Client: A tryptophan, the only one in the target, sits in the helical surface this antibody Fv faces. The target is a ShKT domain-containing protein from unclassified Deltaproteobacteria, or possibly one domain of it.

The target sequence is: MLLGGSQKSAEQVVVSERSKIHGIAQSLGLSDGTAAMVSGATRHSCLETCQLKDDLCRSSDTICDIAKQHHDAEFSDTCLWASTLCTEAKDSCRRCEP

The starting design is: VH: EVQLVESGGGLVQPGGSLRLSCAASGFSVSNQQIHWVRQAPGKGLEWVAYIYLPSSSTSYADSVKGRFTISADTSKNTAYLQMNSLRAEDTAVYYCARYNPRPVSDDDATYWGQGTLVTVSS VL: DIQMTQSPSSLSASVGDRVTITCRASQSIDDDLAWYQQKPGKAPKLLIYSASNLQSGVPSRFSGSGSGTDFTLTISSLQPEDFATYYCQQLYSLRTTFGQGTKVEIK

A model of the two together, with the target as the first chain:
């Protein structure tokens, strides 16, 4: 449990994971709170969609673990944002698999 | 203190409309998931809709899609459920709730309002 | 949508009994499951979040277990105030769904 031990280290990890989530959300056509993100969606196979979901949710878990460790309101808000996108990605993967 | 207060329920005829309000305090609707859940008399809980403003995300149960619209006004810290083309089966107590799919502490876990009754009857 | 099946639909029990309620999801929902208690005329009250985490202010006789598809709520020693209806809820999807409920009645 060495993810973001110090406040500065935690902030750096959260920024990095947040950037990963933005990129994956854009690729999946999920709205991450920026204008025009939905219009940037890329076509994916079902396997690719579900793999991207796994990657996004892994980044979300990392952010939420940091939020538990640091009791910081901004980290907690970022965890909710990330976990909400993870849930949307799960729905995208589920719709792809009949 | 976190609080959610529903209002706007009442008696309405089939085909009518109502707008429910969910006034929040102790947190901002602008960064939380707000859901509407209903419970028909003597029945279980049925999810109706959600709104999550940071991602501009909304969704609806199939039973209400096309008839109900969820929205929020951040300046009033209030979420709304506009219900159109009401049917007898929409009769229920309507709860609003702040949901968190991955709570990091007890403080950010799910909270429910006390509900507002909607009765759809001729 | 993800279907949640609760069992039993109702049960009768005496004060002091150990009560077990189960909830099964139609697909894996990891540990994204909550348990609620509801008394007549009241809003649901959160008991357990993330399958096993006890909400603040909830008595320790309540516990939750499980992950994936099979989940259990246990009341280790039933008290008079525990006669209520209990619901599970999956939060794996934003289109959250509930079990049909389990009514716990006094024997």
């Amino acid at each position: 449990m060495l993810l973001g031990g110090s406040q500065k280290s935690a902030e750096q990890v959260v920024v990095s994971e947040r950037s990963k989530i933005h990129g994956i959300a854009q690729s999946l056509g999920l709205s991450d709170g920026t204008a025009a993100m939905v219009s940037g969606a890329t076509r994916h196979s079902c396997l690719e969609t579900c793999q991207l979901k796994d990657d996004l949710c892994r980044s979300s878990d990392t952010i939420c673990d940091i939020a538990k460790q640091h009791h910081d309101a901004e980290f907690s808000d970022t965890c909710l944002w990330a976990s909400t996108l993870c849930t949307e990605a799960k729905d995208s993967c589920r719709r792809c698999e009949p | 203190e976190v609080q959610l207060v529903e209002s706007g329920g009442g008696l309405v005829q089939p085909g009518g409309s109502l707008r429910l309000s969910c006034a929040a305090s102790g947190f901002s609707v602008s960064n939380q998931q707000i859901h509407w859940v209903r419970q028909a008399p003597g029945k279980g809980l049925e999810w109706v809709a959600y709104i999550y403003l940071p991602s501009s995300s909304t969704s609806y149960a199939d039973s209400v899609k096309g008839r109900f619209t969820i929205s929020a006004d951040t300046s009033k810290n209030t979420a709304y459920l506009q219900m159109n083309s009401l049917r007898a089966e929409d009769t229920a107590v309507y709860y609003c709730a702040r949901y968190n799919p991955r709570p990091v502490s007890d403080d950010d876990a799910t909270y429910w309002g006390q509900g507002t009754l909607v009765t759809v009857s001729s | 949508d993800i279907q949640m099946t609760q069992s039993p639909s109702s049960l009768s029990a005496s004060v002091g009994d150990r009560v077990t309620i189960t909830c099964r999801a139609s697909q894996s929902i990891d540990d994204d499951l909550a348990w609620y208690q509801q008394k007549p005329g009241k809003a649901p009250k959160l008991l357990i979040y993330s399958a096993s985490n006890l909400q603040s202010g909830v008595p320790s006789r309540f516990s939750g277990s499980g992950s994936g598809t099979d989940f259990t709520l246990t009341i280790s020693s039933l008290q008079p105030e525990d006669f209520a209806t209990y619901y599970c809820q999956q939060l794996y999807s934003l289109r959250t769904t509930f079990g049909q409920g389990t009514k716990v009645e006094i024997k």

How do they fit together?

Consultant: Nothing here is measured in a lab: the structures are modelled, and every outcome is judged from the predicted interface. Numbering runs sequentially along each chain, without an antibody numbering scheme.

Heavy-chain loops cover the target's Leu80 and Thr84, beside that tryptophan, Trp81, and reach its Ser31 loop on one side and its Cys64 on the other. The light chain meets target residues including Lys90, Asp91 and Arg94.

Client: Is the mutant with heavy-chain Ser55Ile and light-chain Asp32Val worse at binding than the starting design?

Consultant: No, it is predicted to be better, and becomes the running best. In CDR-H2, isoleucine keeps serine's backbone hydrogen bond and packing with target Ser31, and also reaches target Asp32, Thr84 and Leu85. In CDR-L1, valine gives up a salt bridge to target Lys90. The added packing plausibly outweighs that loss, though neither mutation is tested alone.

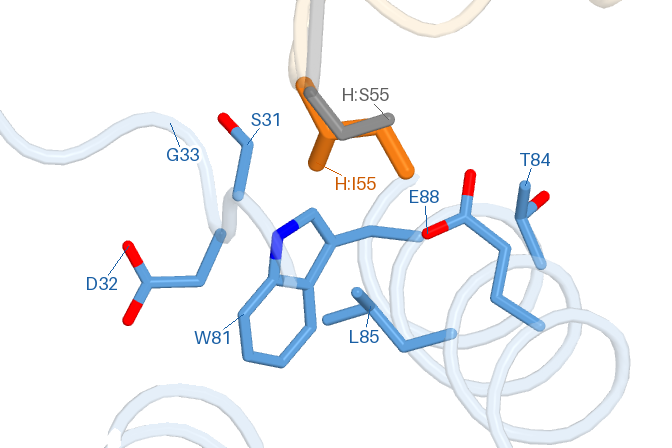
Heavy-chain Ser55Ile near target Ser31, Asp32, Thr84 and Leu85, with the old side chain gray, the new one orange and target residues blue. Here and below, any dashes link polar atoms that lie close in one sampled model; the description keeps to bonds found in a majority of the models.

Client: Do heavy-chain Gln32Arg and Ile55Pro strengthen or weaken the complex?

Consultant: They are predicted to weaken it greatly, leaving no reliable pose. The CDR-H1 glutamine only grazes target Asp77 and Leu80, and arginine may be too large there. Proline could sacrifice the isoleucine's reach and constrain CDR-H2.

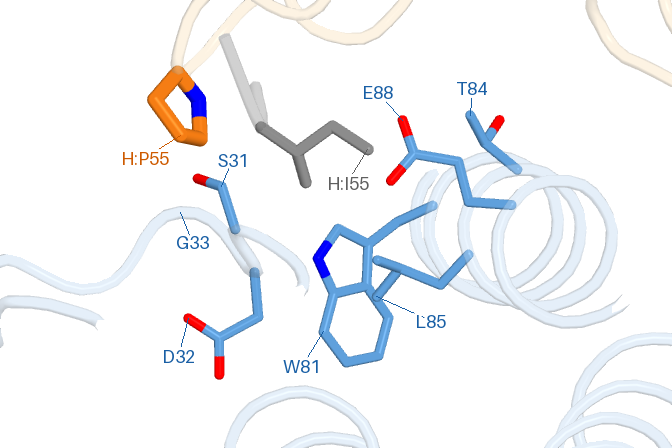
Heavy-chain Ile55Pro, laid onto the earlier pose, near target Ser31, Asp32, Thr84 and Leu85.

Client: What is the expected affinity change for heavy-chain Val104Thr with Ala109Ser?

Consultant: None to speak of is expected, so the running best stays. Both lie in CDR-H3. Valine rests against target Cys64, Ala67, Lys68 and Cys79. Similarly shaped threonine keeps the last three and hydrogen-bonds to target Ser76, while heavy-chain Ile55 slips off target Thr84. Gains and losses seem to cancel. Heavy-chain position 109 makes no lasting contact either way.

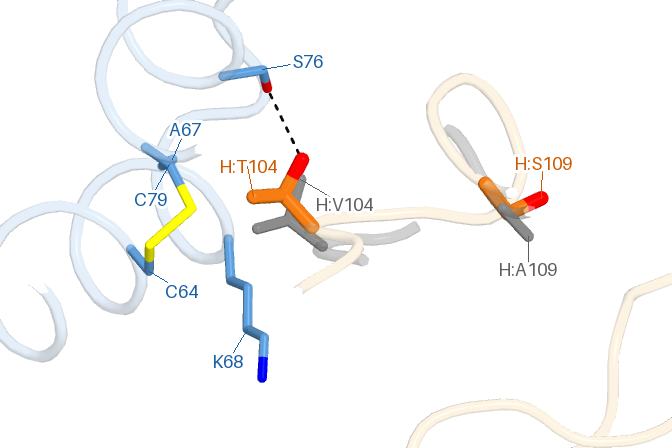
Heavy-chain Val104Thr and Ala109Ser, with target Cys64, Ala67, Lys68, Ser76 and Cys79.

Client: Does the mutant with heavy-chain Tyr52Thr and Val104Asp bind worse than the running best?

Consultant: Yes, far worse by prediction, with no dependable placement on the target. The CDR-H2 tyrosine lies against target Leu80, Trp81 and Thr84 and hydrogen-bonds to the tryptophan's backbone. Threonine is probably too short for that, while aspartate puts a charge on the largely nonpolar patch that valine covers.

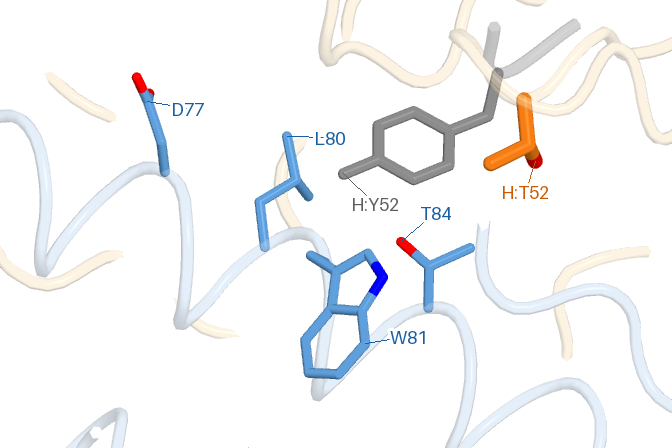
Heavy-chain Tyr52Thr, laid onto the earlier pose, near target Leu80, Trp81 and Thr84.

Client: Is the complex stronger or weaker with heavy-chain Gln33Phe and Ile55His?

Consultant: Much weaker, the model predicts. In CDR-H1, phenylalanine replaces a hydrogen bond to target Thr84 with packing there and on target Leu80. Histidine keeps isoleucine's contacts and adds hydrogen bonds to target Trp81. Elsewhere, heavy-chain Ser57 loses target Glu88, heavy-chain Arg102 loses target Asp65, and light-chain Tyr92 leaves target Lys90. Despite making new contacts, the two rings may disturb the wider fit.

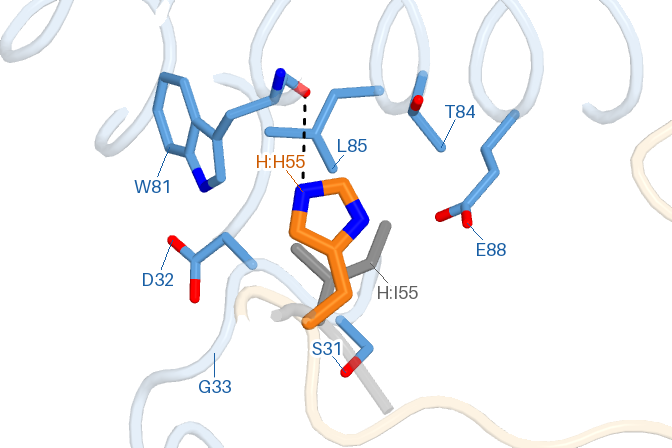
Heavy-chain Ile55His among target Ser31, Asp32, Trp81, Thr84 and Leu85.

Client: How should affinity change with heavy-chain Ile55Gly and light-chain Leu91Arg?

Consultant: A decrease is expected. Glycine retains the backbone bond to target Ser31 but has no side chain to pack. The CDR-L3 leucine just brushes target Thr87, and arginine finds no stable partner. Heavy-chain Arg102 also ends up near target Lys68, positive against positive. Lost packing and repulsion could both contribute.

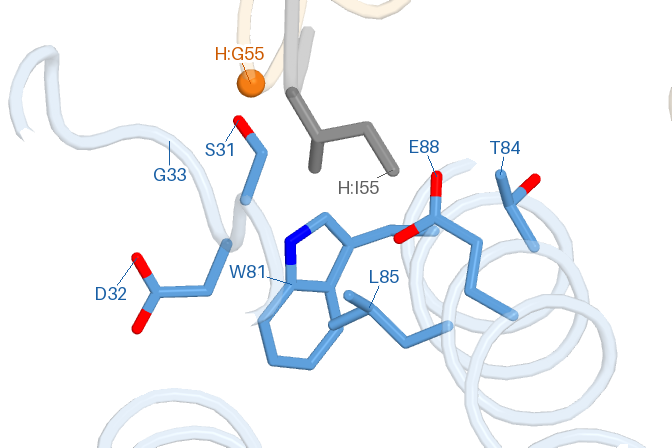
Heavy-chain Ile55Gly near target Ser31, Asp32, Thr84 and Leu85.

Client: Is the mutant with heavy-chain Ala109Ser and light-chain Leu94Ser a worse binder than the running best?

Consultant: No, the prediction is better, and both mutations carry forward. The CDR-L3 leucine packs against target Thr84, Thr87 and Glu88, whereas serine hydrogen-bonds to target Asp91 through both backbone and side chain. Heavy-chain Tyr50 gains a hydrogen bond to target Glu88, although light-chain Asp30 loses its salt bridge to target Lys90. A small hydroxyl seems to suit this acidic stretch. Heavy-chain Ser109 stays off the target, but an indirect contribution remains possible.

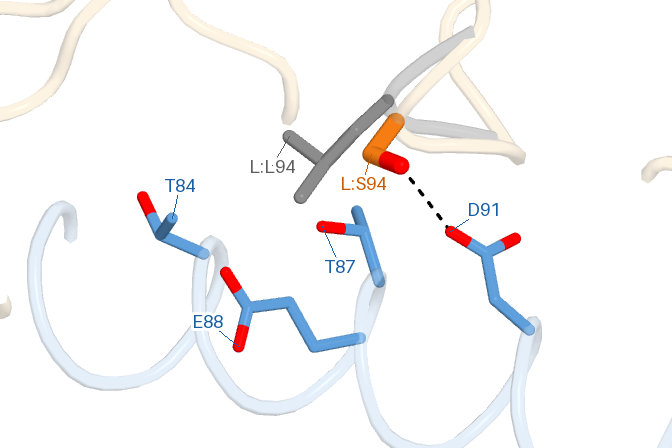
Light-chain Leu94Ser beside target Thr84, Thr87, Glu88 and Asp91.

Client: Do heavy-chain Val104Phe and light-chain Tyr92Thr tighten or loosen the complex?

Consultant: They are predicted to loosen it severely, and no convincing pose emerges. Phenylalanine may overfill valine's place by target Ala67 and Cys79. In CDR-L3, threonine removes the ring that lies against target Lys90.

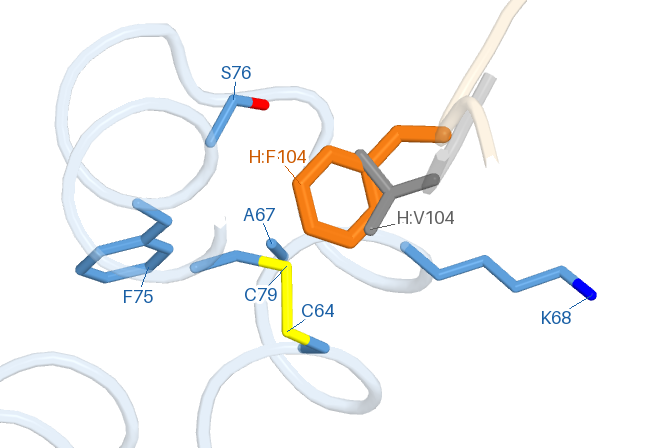
Heavy-chain Val104Phe, laid onto the earlier pose, near target Cys64, Ala67, Lys68 and Cys79.

Client: What affinity change is expected from heavy-chain Arg102Leu with light-chain Ser94Arg?

Consultant: A predicted drop. In CDR-H3, leucine still touches target Cys64 but cannot replace arginine's salt bridges to target Asp61 and Asp65. The new light-chain arginine trades serine's hydrogen bonds for salt bridges to target Glu88 and Asp91, yet approaches the like-charged target Arg95. Hydrogen bonds from heavy-chain Tyr50 and light-chain Ser93 also vanish. The new charge pairs apparently fail to cover these costs.

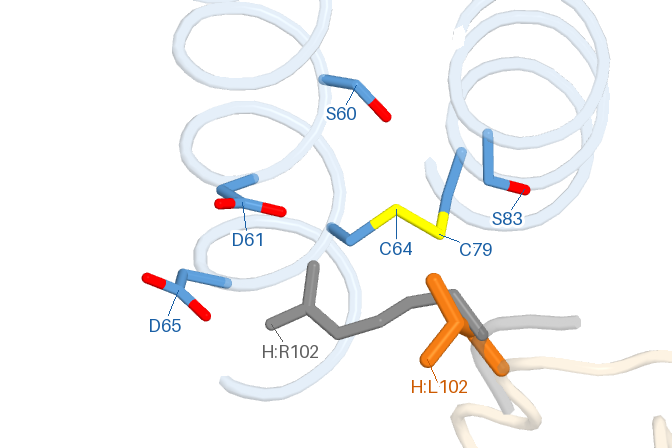
Heavy-chain Arg102Leu beside target Asp61, Cys64 and Asp65.

Client: Would the mutant with heavy-chain Tyr52Phe and Pro54Tyr bind worse than the running best?

Consultant: Yes, it is modelled as far worse, without a trustworthy pose. Phenylalanine keeps the ring but lacks the hydroxyl to bond with target Trp81's backbone. The proline only skims target Asp32 and Gly33, but a bulky tyrosine there could crowd them or reshape CDR-H2, so the hydroxyl alone cannot be blamed.

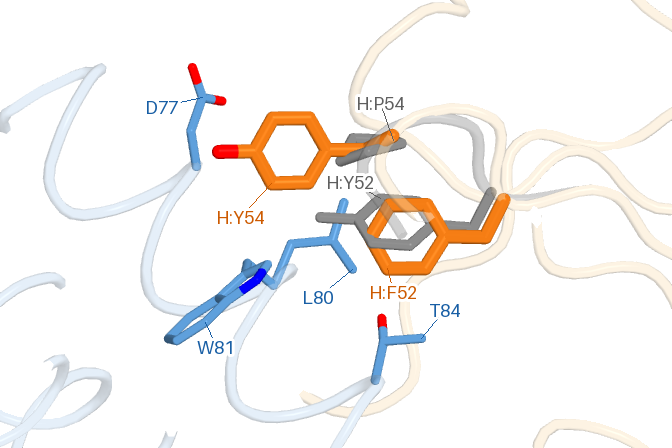
Heavy-chain Tyr52Phe and Pro54Tyr, laid onto the earlier pose, with target Leu80, Trp81 and Thr84.

Client: Do heavy-chain Tyr52Lys and Ser57Asn strengthen or weaken the complex?

Consultant: They weaken it sharply in the prediction, and the binding mode is uncertain. Lysine puts a flexible, charged chain where a flat ring meets target Leu80 and Trp81. Asparagine, also in CDR-H2, may not reproduce serine's hydrogen bond to target Glu88. The tyrosine looks important, although each replacement comes with a second mutation.

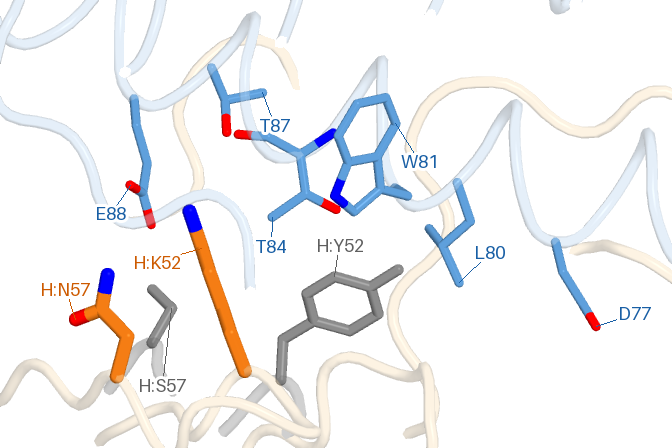
Heavy-chain Tyr52Lys and Ser57Asn, laid onto the earlier pose, near target Leu80, Trp81, Thr84 and Glu88.

Client: What is the expected effect on affinity of heavy-chain Asn31Ser with Ile55Pro?

Consultant: A large computed decrease. In CDR-H1, the shorter serine loses asparagine's hydrogen bond to target Asp77 and hardly reaches target Leu80. Proline holds target Ser31 and Asp32 but misses Thr84 and Leu85. Both mutations thus remove contacts with the same helix, which probably explains the loss.

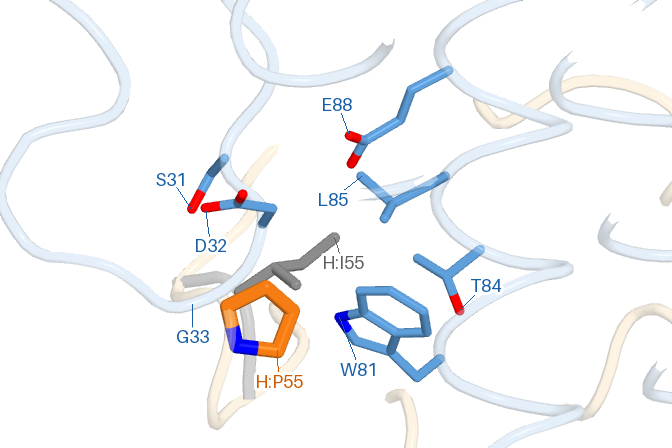
Heavy-chain Ile55Pro near target Ser31, Asp32, Thr84 and Leu85.

Client: Is the mutant with heavy-chain Pro101Ile and light-chain Tyr92Asp worse at binding than the running best?

Consultant: No, it is predicted to bind better, and takes over as the running best. In CDR-H3, isoleucine keeps proline's packing on target Ser83 and Thr87 and adds Thr84. Aspartate still lies against target Lys90, but now forms salt bridges with it and target Arg94, plus a backbone hydrogen bond to that arginine. Light-chain Ser28 also bonds to target Arg94, and light-chain Asp30 regains its salt bridge. Heavy-chain Tyr50 and Val104 lose target Glu88 and Cys64, respectively. Fuller packing and matched charges may both help.

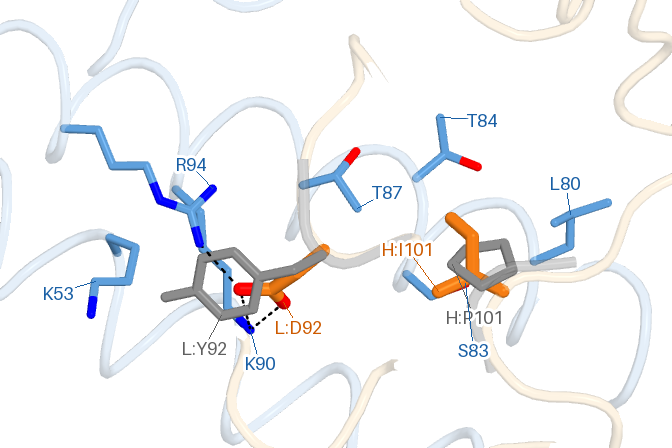
Heavy-chain Pro101Ile and light-chain Tyr92Asp, with target Ser83, Thr84, Thr87, Lys90 and Arg94.

Client: Does the complex get stronger or weaker with heavy-chain Asn31Asp and light-chain Asp92Pro?

Consultant: Far weaker, by prediction, with no credible pose. The new aspartate would face target Asp77, probably turning a hydrogen bond into repulsion. Proline removes the charge that pairs with target Lys90 and Arg94, and could distort CDR-L3.

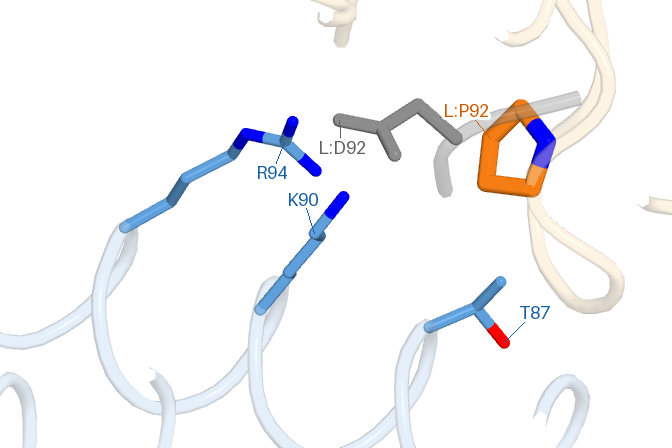
Light-chain Asp92Pro, laid onto the earlier pose, near target Thr87, Lys90 and Arg94.

Client: What should happen to affinity with heavy-chain Asp108Asn and light-chain Ser93Arg?

Consultant: A steep fall is predicted. The CDR-H3 aspartate has only a glancing contact with target Ser76, and asparagine has no steady one. In CDR-L3, arginine loses serine's hydrogen bond to target Asp91 and gains no partner. The pose shifts, pulling heavy-chain Ile55 off target Ser31 and light-chain Ile2 off target Arg94. A long cation may fit badly near the target's own basic residues.

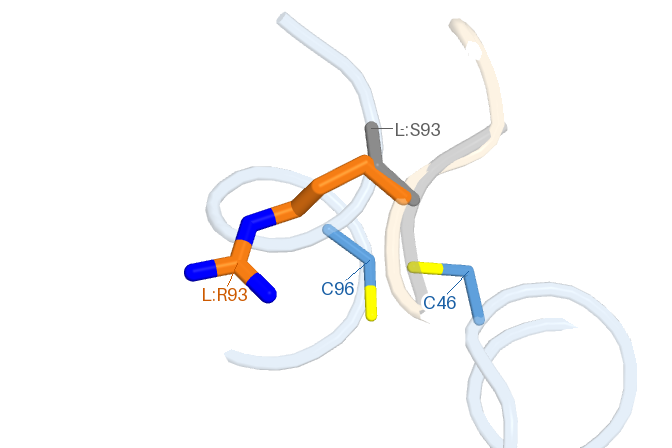
Light-chain Ser93Arg, with the old binder laid onto the new pose and target Cys46 and Cys96 drawn.

Client: Is the mutant with heavy-chain Ser57Thr and Asp108Gly worse at binding than the running best?

Consultant: No, it is predicted to be about equivalent, and is not carried forward. Threonine preserves the hydrogen bond to target Glu88, and glycine gives up only the faint contact with target Ser76. This tolerance of glycine suggests that light-chain Ser93Arg causes more of the previous mutant's trouble.

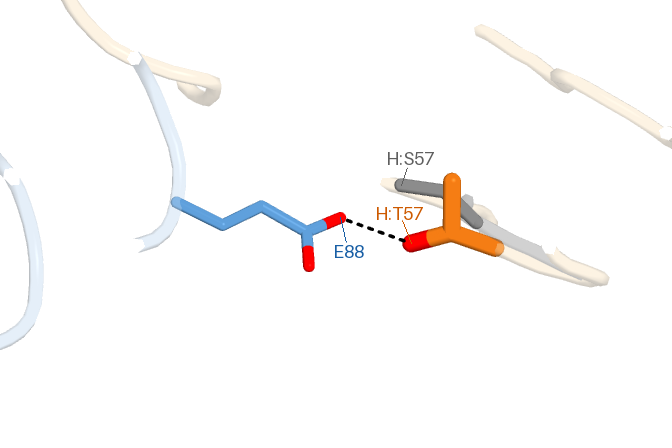
Heavy-chain Ser57Thr beside target Glu88.

Client: Which design is best overall?

Consultant: The one carrying heavy-chain Ser55Ile, Pro101Ile and Ala109Ser with light-chain Asp32Val, Tyr92Asp and Leu94Ser. It is predicted to bind far better than the start, with a confidently modelled interface.

Its sequence is: VH: EVQLVESGGGLVQPGGSLRLSCAASGFSVSNQQIHWVRQAPGKGLEWVAYIYLPISSTSYADSVKGRFTISADTSKNTAYLQMNSLRAEDTAVYYCARYNIRPVSDDDSTYWGQGTLVTVSS VL: DIQMTQSPSSLSASVGDRVTITCRASQSIDDVLAWYQQKPGKAPKLLIYSASNLQSGVPSRFSGSGSGTDFTLTISSLQPEDFATYYCQQLDSSRTTFGQGTKVEIK

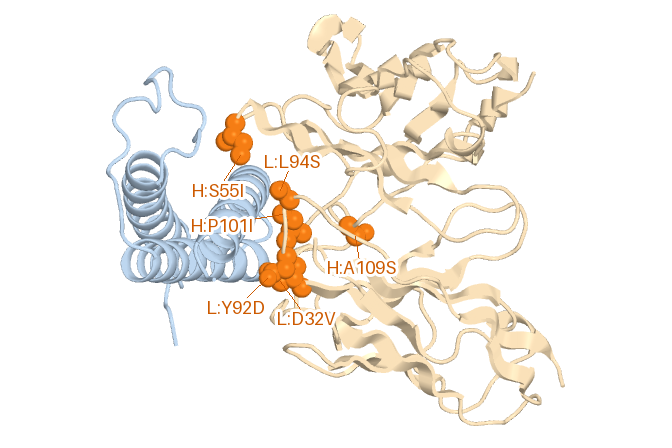
The whole final complex, target pale blue and binder pale orange, with side chains that differ from the start as orange spheres.

Client: So what does this target want from a binder?

Consultant: The predictions favor covering the target helix from Leu80 to Thr87 with heavy-chain tyrosine at 52 and isoleucines at 55 and 101. A small branched residue, valine or threonine, suits heavy-chain 104, against target Ala67 and Lys68.

Around that core, they favor matched polar partners. On the heavy chain, these are Asn31 for target Asp77, Gln33 for target Thr84, serine or threonine at 57 for target Glu88, and Arg102 for target Asp61. On the light chain, they are aspartates at 30 and 92 toward the basic patch of target Lys90 and Arg94, and serines at 93 and 94 for target Asp91.

Because the mutations come in pairs, the warnings are inferences. The predictions argue against replacing heavy-chain Tyr52, putting proline, glycine or histidine at heavy-chain 55, or placing aspartate or a large ring at heavy-chain 104. They also disfavor an acid facing target Asp77, proline at light-chain 92, and arginine at light-chain 91, 93 or 94.